# A nanobody against a plasmid stabilisation system protein

Our target is a plasmid stabilisation system protein from Neisseriaceae: MYKIQFDPFYELELEQILISIITDYTMDYAQKIVQQLDQTIVQLQTFPKMYAVYADVPLYRKFTVAQKYTVFYTVDDEEQVITIVHIFPSMRDLPSLLN

Our starting binder is a nanobody: EVQLVESGGGVVQPGGSLRLSCAASGFTLTDYIMHWVRQAPGKGPEWVSSIFGRSGAKLYADSVKGRFTISRDNSKNTLYLQMNSLRPEDTALYYCARTGYNNVGPFADGFYFDYSSQGTLVTVSS

Structure prediction before any mutation:
């Protein structure tokens, strides 16, 4: 199984998303987002390449949670490590955010 | 070993104040989202307040805004809830909980908490 590590960018970005969700919607919705993230990331440990390469930045692969948040990750086959790098609202200008 | 130990509950009259504490060990508070949650007799858990580890942003349920203040003392690794202008409807078991930014794996309770304390009873009555 691949090991999971999290980039500090992802952690900070997730914090801002959760603050926004709790402020604008509900704590319950924030909880559902966290649960979906966890479920998907656990699956990556077994199937690291189950999601498509992101064409604009081919180093990244991406998946979407709740049709609203896009998560970007990388796979290092040699070290057997997955790095969760970014999470953004899906309607943002994703190419410009992925410098 | 992760531990959360709360204290400060008790009986108080309406309009009174209490300060709850939650001492954390085995982790650093600023690495997590910390929460206060309450459960009144015969009701489900109700989120009260959160403080976000990275930014220090504080959020409150509408029912407690302006009356309750979440805070932390990072040198003591302790979370606080200052409760002012208490009302009978604030009567509940209060507990603290944490959420990790990088959690992987199943979690037991409603909000995605990987650890929670046992709880301290707050009773507001004449």
């Amino acid at each position: 199984m691949y090991k999971i590590q999290f980039d500090p960018f992802y952690e900070l970005e997730l914090e801002q998303i959760l603050i926004s969700i709790i402020t604008d919607y509900t704590m319950d919705y924030a909880q559902k987002i966290v649960q979906q993230l966890d479920q998907t990331i656990v699956q990556l440990q077994t199937f690291p390449k189950m999601y498509a390469v992101y064409a604009d930045v081919p180093l990244y692969r991406k998946f979407t949670v709740a049709q609203k948040y896009t998560v970007f990750y990388t796979v290092d086959d040699e070290e057997q490590v997955i790095t969760i790098v970014h999470i953004f609202p899906s309607m943002r200008d994703l190419p410009s955010l992925l410098n | 070993e992760v531990q959360l130990v709360e204290s400060g509950g008790g009986v108080v009259q309406p309009g009174g104040s209490l300060r709850l504490s939650c001492a954390a060990s085995g982790f650093t508070l600023t690495d997590y989202i910390m929460h206060w949650v309450r459960q009144a007799p015969g009701k489900g858990p109700e989120w009260v307040s959160s403080i976000f580890g990275r930014s220090g942003a504080k959020l409150y349920a509408d029912s407690v805004k302006g009356r309750f203040t979440i805070s932390r003392d990072n040198s003591k690794n302790t979370l606080y809830l200052q409760m002012n202008s208490l009302r009978p409807e604030d009567t509940a078991l209060y507990y603290c909980a944490r959420t990790g930014y990088n959690n992987v794996g199943p979690f037991a309770d409603g909000f995605y908490f990987d650890y929670s304390s046992q709880g301290t009873l707050v009773t507001v009555s004449s």

We number each chain sequentially, without an antibody scheme. The site is mostly helical. On one side, binder Phe52, Arg54, Ser55 and Tyr101 gather around target Glu15, near the target's Glu11 and its hydrophobic Leu18, Ile19 and Ile22. On the other, the binder's long CDR3 loop reaches target Phe6 and the helix running from Gln31 past Asp38 to Val42.

Every structure and binding change here is computed rather than measured. We compare each candidate with the best design so far, the template.

## CDR3 along the Asp38 helix

With F111W and Y112V installed, the nanobody is predicted to be an inferior binder. Binder position 111 leaves target Gln31 for Ile22 and Met27. Binder Tyr112 lies against target Val34, Gln35 and Asp38, hydrogen-bonding to the last, whereas valine, shorter and without a hydroxyl, only grazes Gln35.

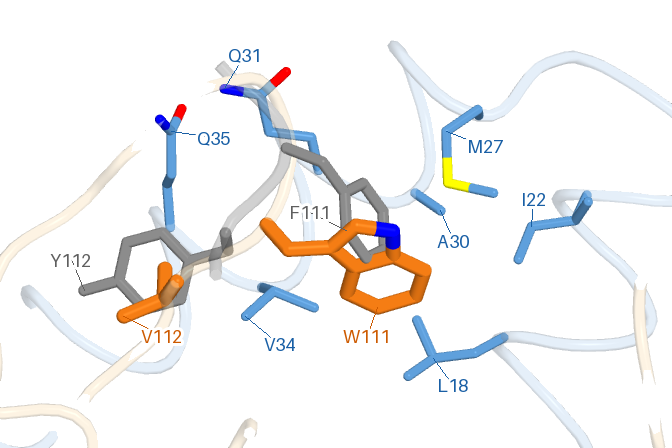
F111W and Y112V, old side chains gray and new ones orange, with target residues including Met27, Gln31 and Gln35 in blue. Only one of the repeated predictions is pictured each time, with dashes for its possible hydrogen bonds; some don't hold up in repeat predictions, and the text doesn't count them.

As a result of P106A and F111Y, predicted affinity increases, and this becomes our template. Binder Ala106 and Phe107 gain backbone hydrogen bonds to target Asp38, while position 111 gives up target Gln31. Proline has no backbone NH, so alanine plausibly supplies a missing donor, though we cannot separate the mutations.

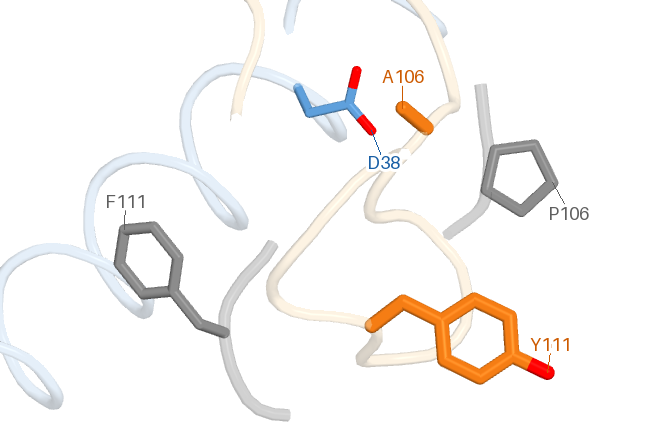
P106A and F111Y with target Asp38, the old binder overlaid on the new pose.

## Around Glu11, Glu15 and Phe6

For R54Y with N102D, predicted binding heads sharply downward. The template's Arg54 forms a salt bridge with target Glu11, and its Asn102 rests on target Phe6. The candidate cannot be placed reliably, but removing positive charge and adding negative charge probably suits this acidic patch poorly.

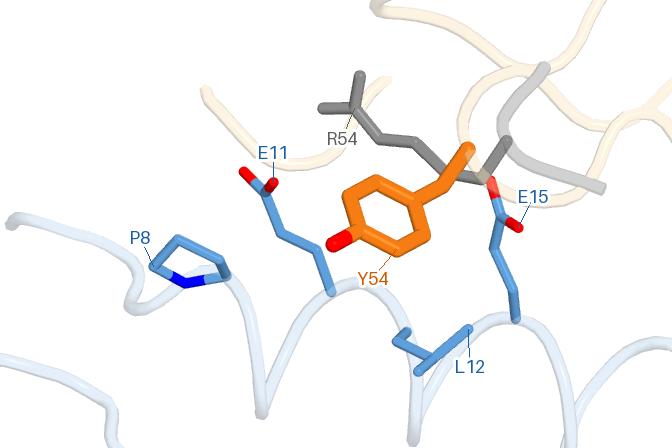
R54Y with target Glu11, Leu12 and Glu15.

The G53L and S55N candidate is expected to bind far more weakly than the template. Binder position 53 only brushes target Glu15 either way. Binder Ser55, however, makes backbone and side-chain hydrogen bonds with that glutamate, and asparagine loses them, suggesting that the small hydroxyl fits closely.

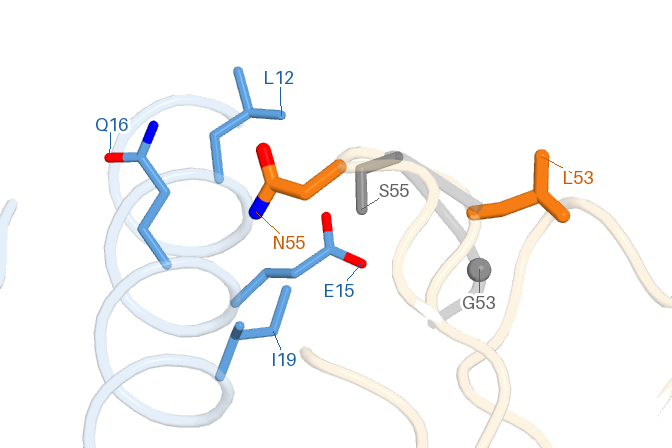
G53L and S55N near target Glu15, Gln16 and Ile19.

We alter the binder by F52W and N102R, and its modelled grip loosens greatly. Binder Trp52 lacks phenylalanine's contact with target Ile22. Binder Arg102 gains a salt bridge to target Glu11, yet binder Arg54 lets go of target Leu12 and Glu15. Perhaps the larger side chains displace it.

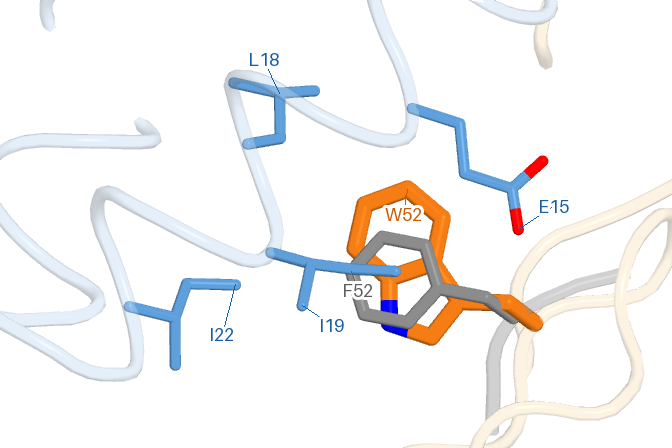
F52W with target Glu15, Leu18, Ile19 and Ile22.

G53A with Y101F is predicted to leave binding about unchanged, so the template stays. Binder Ala53 gains a backbone hydrogen bond to target Glu15. Binder position 101 loses its hydroxyl's bond to that glutamate but adds contact with target Leu14. These changes may offset each other.

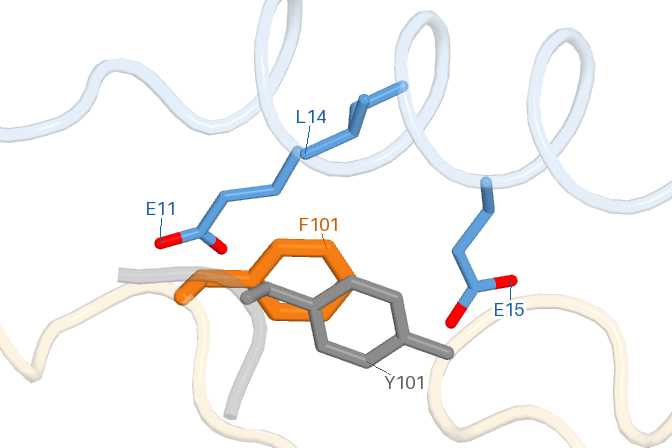
Y101F beside target Glu11, Leu14 and Glu15.

With F52S and N102S installed, we expect a much poorer binder. No dependable pose emerges, so we reason from the template, where Phe52 covers target Glu15, Leu18, Ile19 and Ile22, and Asn102 meets target Phe6. Small, polar serines probably leave much of that surface bare.

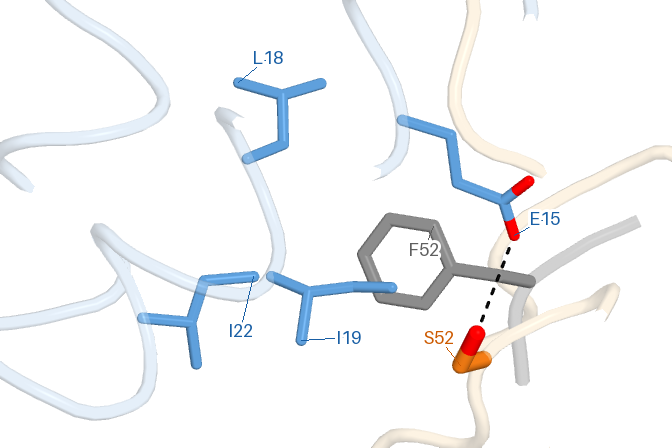
F52S with target Leu18, Ile19 and Ile22.

As a result of N102D and V104A, computed affinity decreases. Binder Asp102 still touches target Phe6. Binder Val104 nestles among target Ile4, Phe6 and Ile41, a patch alanine scarcely reaches, and binder Gly105 and Phe107 lose their backbone bonds to target Asp38. Valine may anchor this loop.

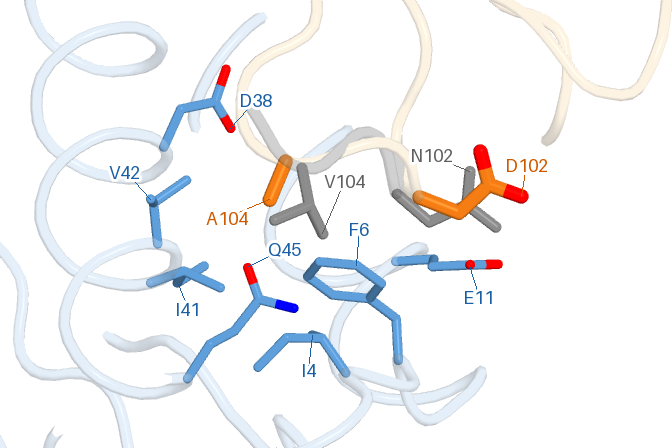
N102D and V104A with target Ile4, Phe6, Asp38 and Ile41.

For R54P with N102D, the predicted direction is steeply downward. We have no trustworthy pose, but proline cannot replace binder Arg54's salt bridge to target Glu11, and aspartate may be repelled by that same glutamate.

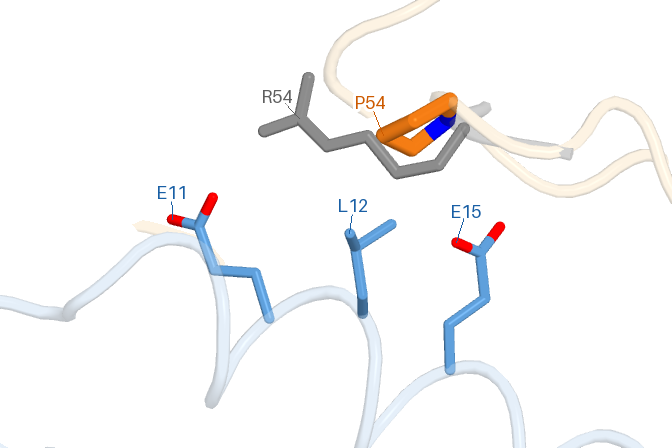
R54P with target Glu11, Leu12 and Glu15.

The S55N and G105K candidate is predicted to bind far more weakly. Binder Asn55 again loses serine's bonds to target Glu15. Binder Lys105 keeps the backbone bond to target Asp38, but binder Phe107 comes away from target Val34 and Asp38. New contacts with target Gln31 and Asp38 apparently fail to compensate.

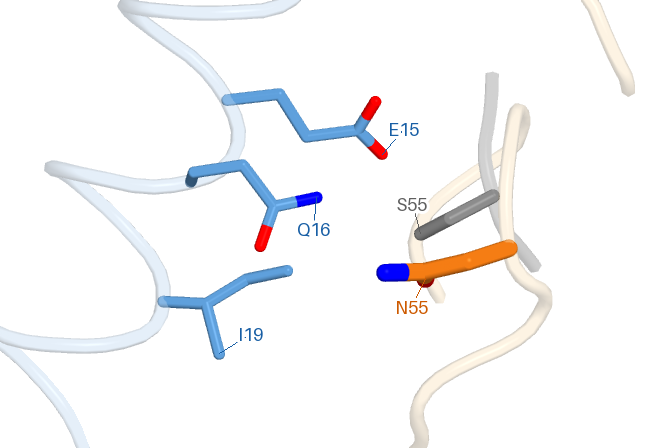
S55N beside target Glu15, Gln16 and Ile19.

We alter the binder by R54H and Y112L, and its modelled grip tightens, so both mutations join the template. Binder His54 trades the salt bridge for a hydrogen bond and close packing with target Glu11, retaining Leu12 and Glu15. Binder Leu112 keeps tyrosine's contact with target Gln31 and adds hydrophobic Val34. A snugger fit at either position could explain the gain.

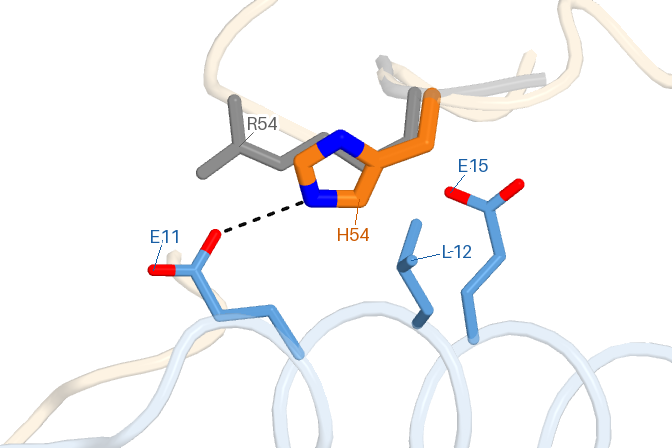
R54H with target Glu11, Leu12 and Glu15.

## The loop between Phe6 and Asp38

N102Y with N103D is predicted to weaken binding. Binder Tyr102 preserves asparagine's contacts with target Phe6 and Glu11, and binder position 103 stays peripheral. The contacts do not explain this result, although a new negative charge near target Asp38 could be unfavorable.

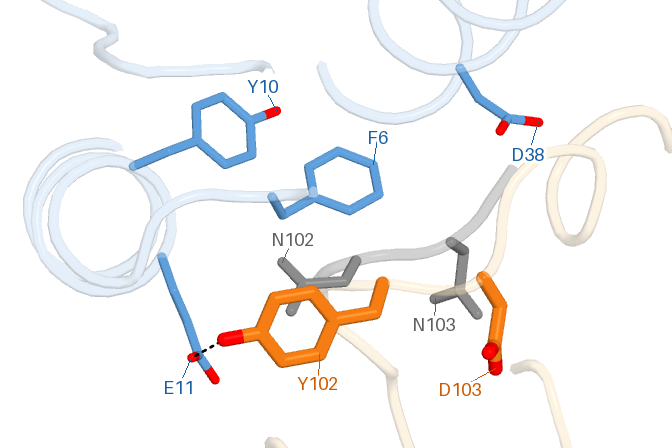
N102Y and N103D with target Phe6, Glu11 and Asp38.

With N102P and G105Q installed, the prediction is a far inferior binder. Binder Pro102 exchanges target Glu11 for Tyr10, and binder positions 105 to 107 all lose their backbone bonds to target Asp38. Adding rigid proline while removing flexible glycine may reshape the loop.

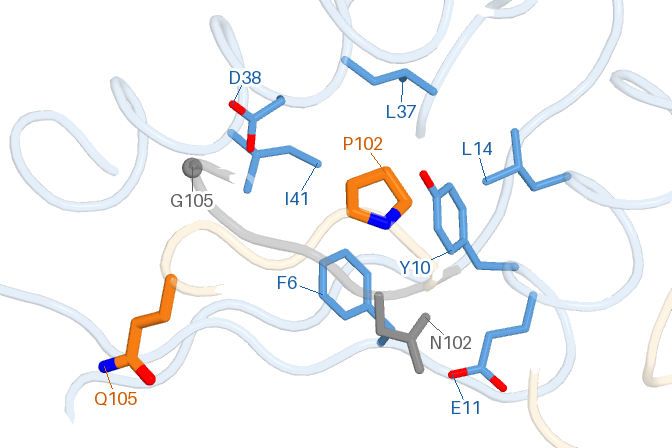
N102P and G105Q with target Phe6, Tyr10, Glu11 and Asp38.

As a result of S55H and V104Y, predicted affinity falls sharply. Both larger residues keep the old contacts, with histidine also reaching target Gln16 and tyrosine target Gln45. But binder His54 loses its hydrogen bond to target Glu11, and binder Ala106 and Phe107 lose theirs to target Asp38. Extra bulk seems to disturb the neighbors.

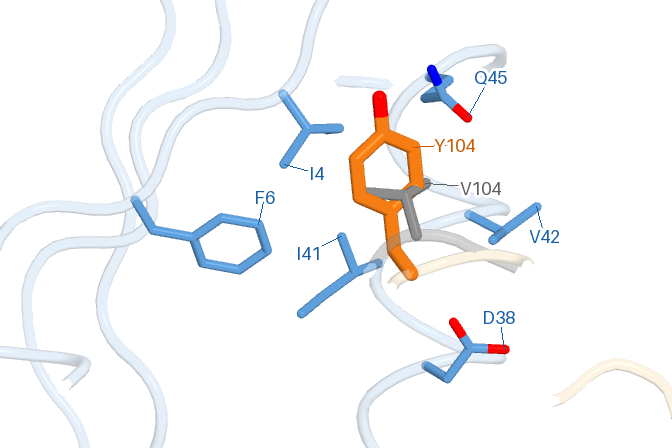
V104Y among target Ile4, Phe6, Ile41, Val42 and Gln45.

## CDR2 and the Glu15 helix

For H54L with G105K, computed binding moves strongly downward. Binder Leu54 sits much as histidine does, but its side chain cannot hydrogen-bond to target Glu11. Binder positions 105 and 106 also lose their backbone bonds to target Asp38, so both regions may contribute.

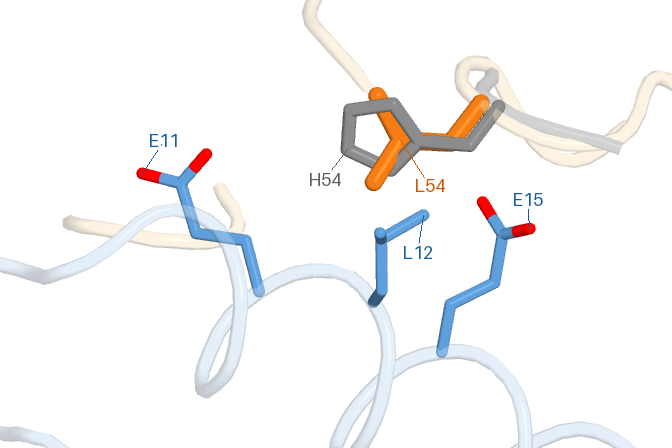
H54L with target Glu11, Leu12 and Glu15.

The H54P and N103D candidate is expected to bind much more weakly. Binder Pro54 holds none of histidine's contacts with target Glu11, Leu12 and Glu15, possibly because proline distorts the loop. Binder Asp103 remains marginal, while binder Val104 slips off target Ile4 and Ile41.

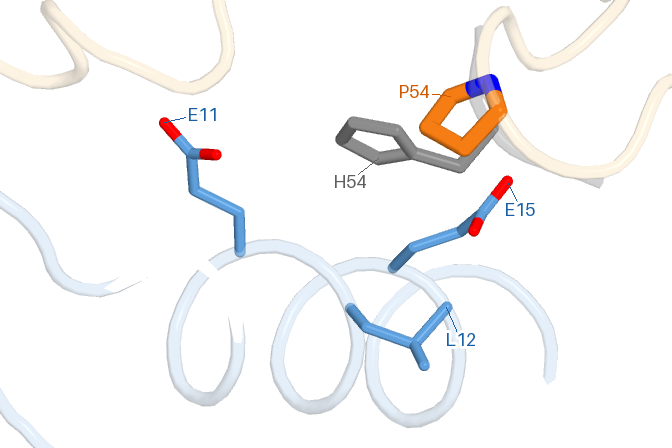
H54P with target Glu11, Leu12 and Glu15.

We alter the binder by F52W and H54R, and its predicted grip loosens markedly. Binder Trp52 touches the same residues as phenylalanine. Binder Arg54 recovers the salt bridge to target Glu11 but lacks histidine's broader contacts, and binder Ala106 loses its bond to target Asp38. As with the earlier F52W candidate, tryptophan may unsettle position 54.

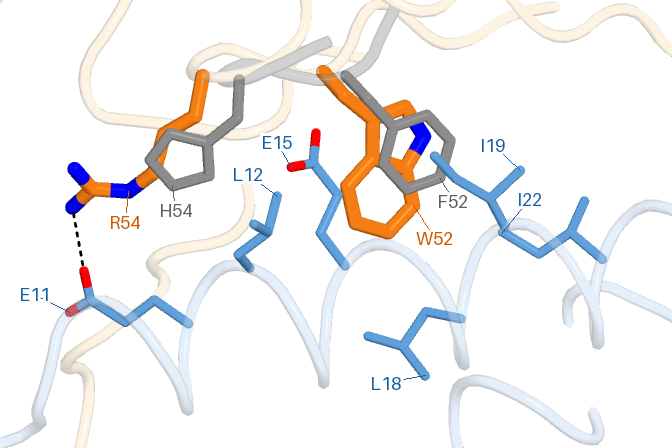
F52W and H54R with target Glu11, Glu15, Leu18 and Ile19.

L59Y with A106W is predicted to weaken binding. The pose shifts: binder position 59 leaves target Ile22 for Glu15, Gln16 and Ile19, and binder position 106 swaps its bond to target Asp38 for contact with Leu14. Binder His54 loses target Glu11 and Leu12, a cost the new contacts apparently do not repay.

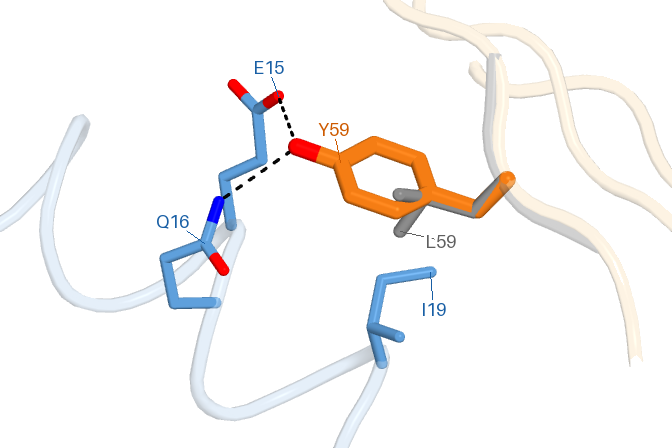
L59Y with target Glu15, Gln16 and Ile19, the old binder overlaid on the new pose.

## The whole interface

Our best design carries R54H, P106A, F111Y and Y112L. Its interface is confidently modelled, and it is predicted to bind far better than the start.

Here is its sequence: EVQLVESGGGVVQPGGSLRLSCAASGFTLTDYIMHWVRQAPGKGPEWVSSIFGHSGAKLYADSVKGRFTISRDNSKNTLYLQMNSLRPEDTALYYCARTGYNNVGAFADGYLFDYSSQGTLVTVSS

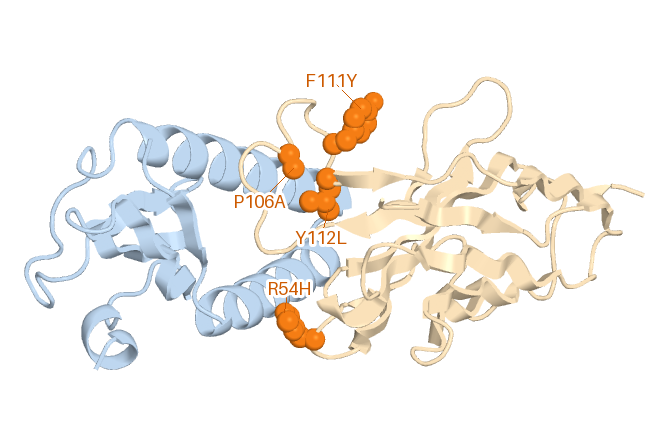
The final complex, target pale blue and binder pale orange, with side chains that differ from the start as orange spheres.

So what does this target want? Because the mutations come in pairs, our preferences for single positions are inferences.

Around target Glu11 and Glu15, the predictions favor well-fitted hydrogen-bonding partners: binder His54, Ser55 and Asn102, with an aromatic ring at 101. For the hydrophobic surfaces, they favor binder Phe52 against target Leu18 and Ile19, binder Leu59 against target Ile22, and binder Leu112 against target Val34. Binder Val104 appears well sized for target Ile4, Phe6, Ile41 and Val42. At target Asp38, they favor backbone hydrogen bonds from binder Gly105, Ala106 and Phe107, with the first two kept small.

On the binder, the predictions argue against acidic residues at 102 or 103, proline at 54 or 102, and extra bulk at 52, 55 or 104 to 106. Above all, they discourage adding contacts at the expense of the hydrogen bonds to the target's Glu15 and Asp38.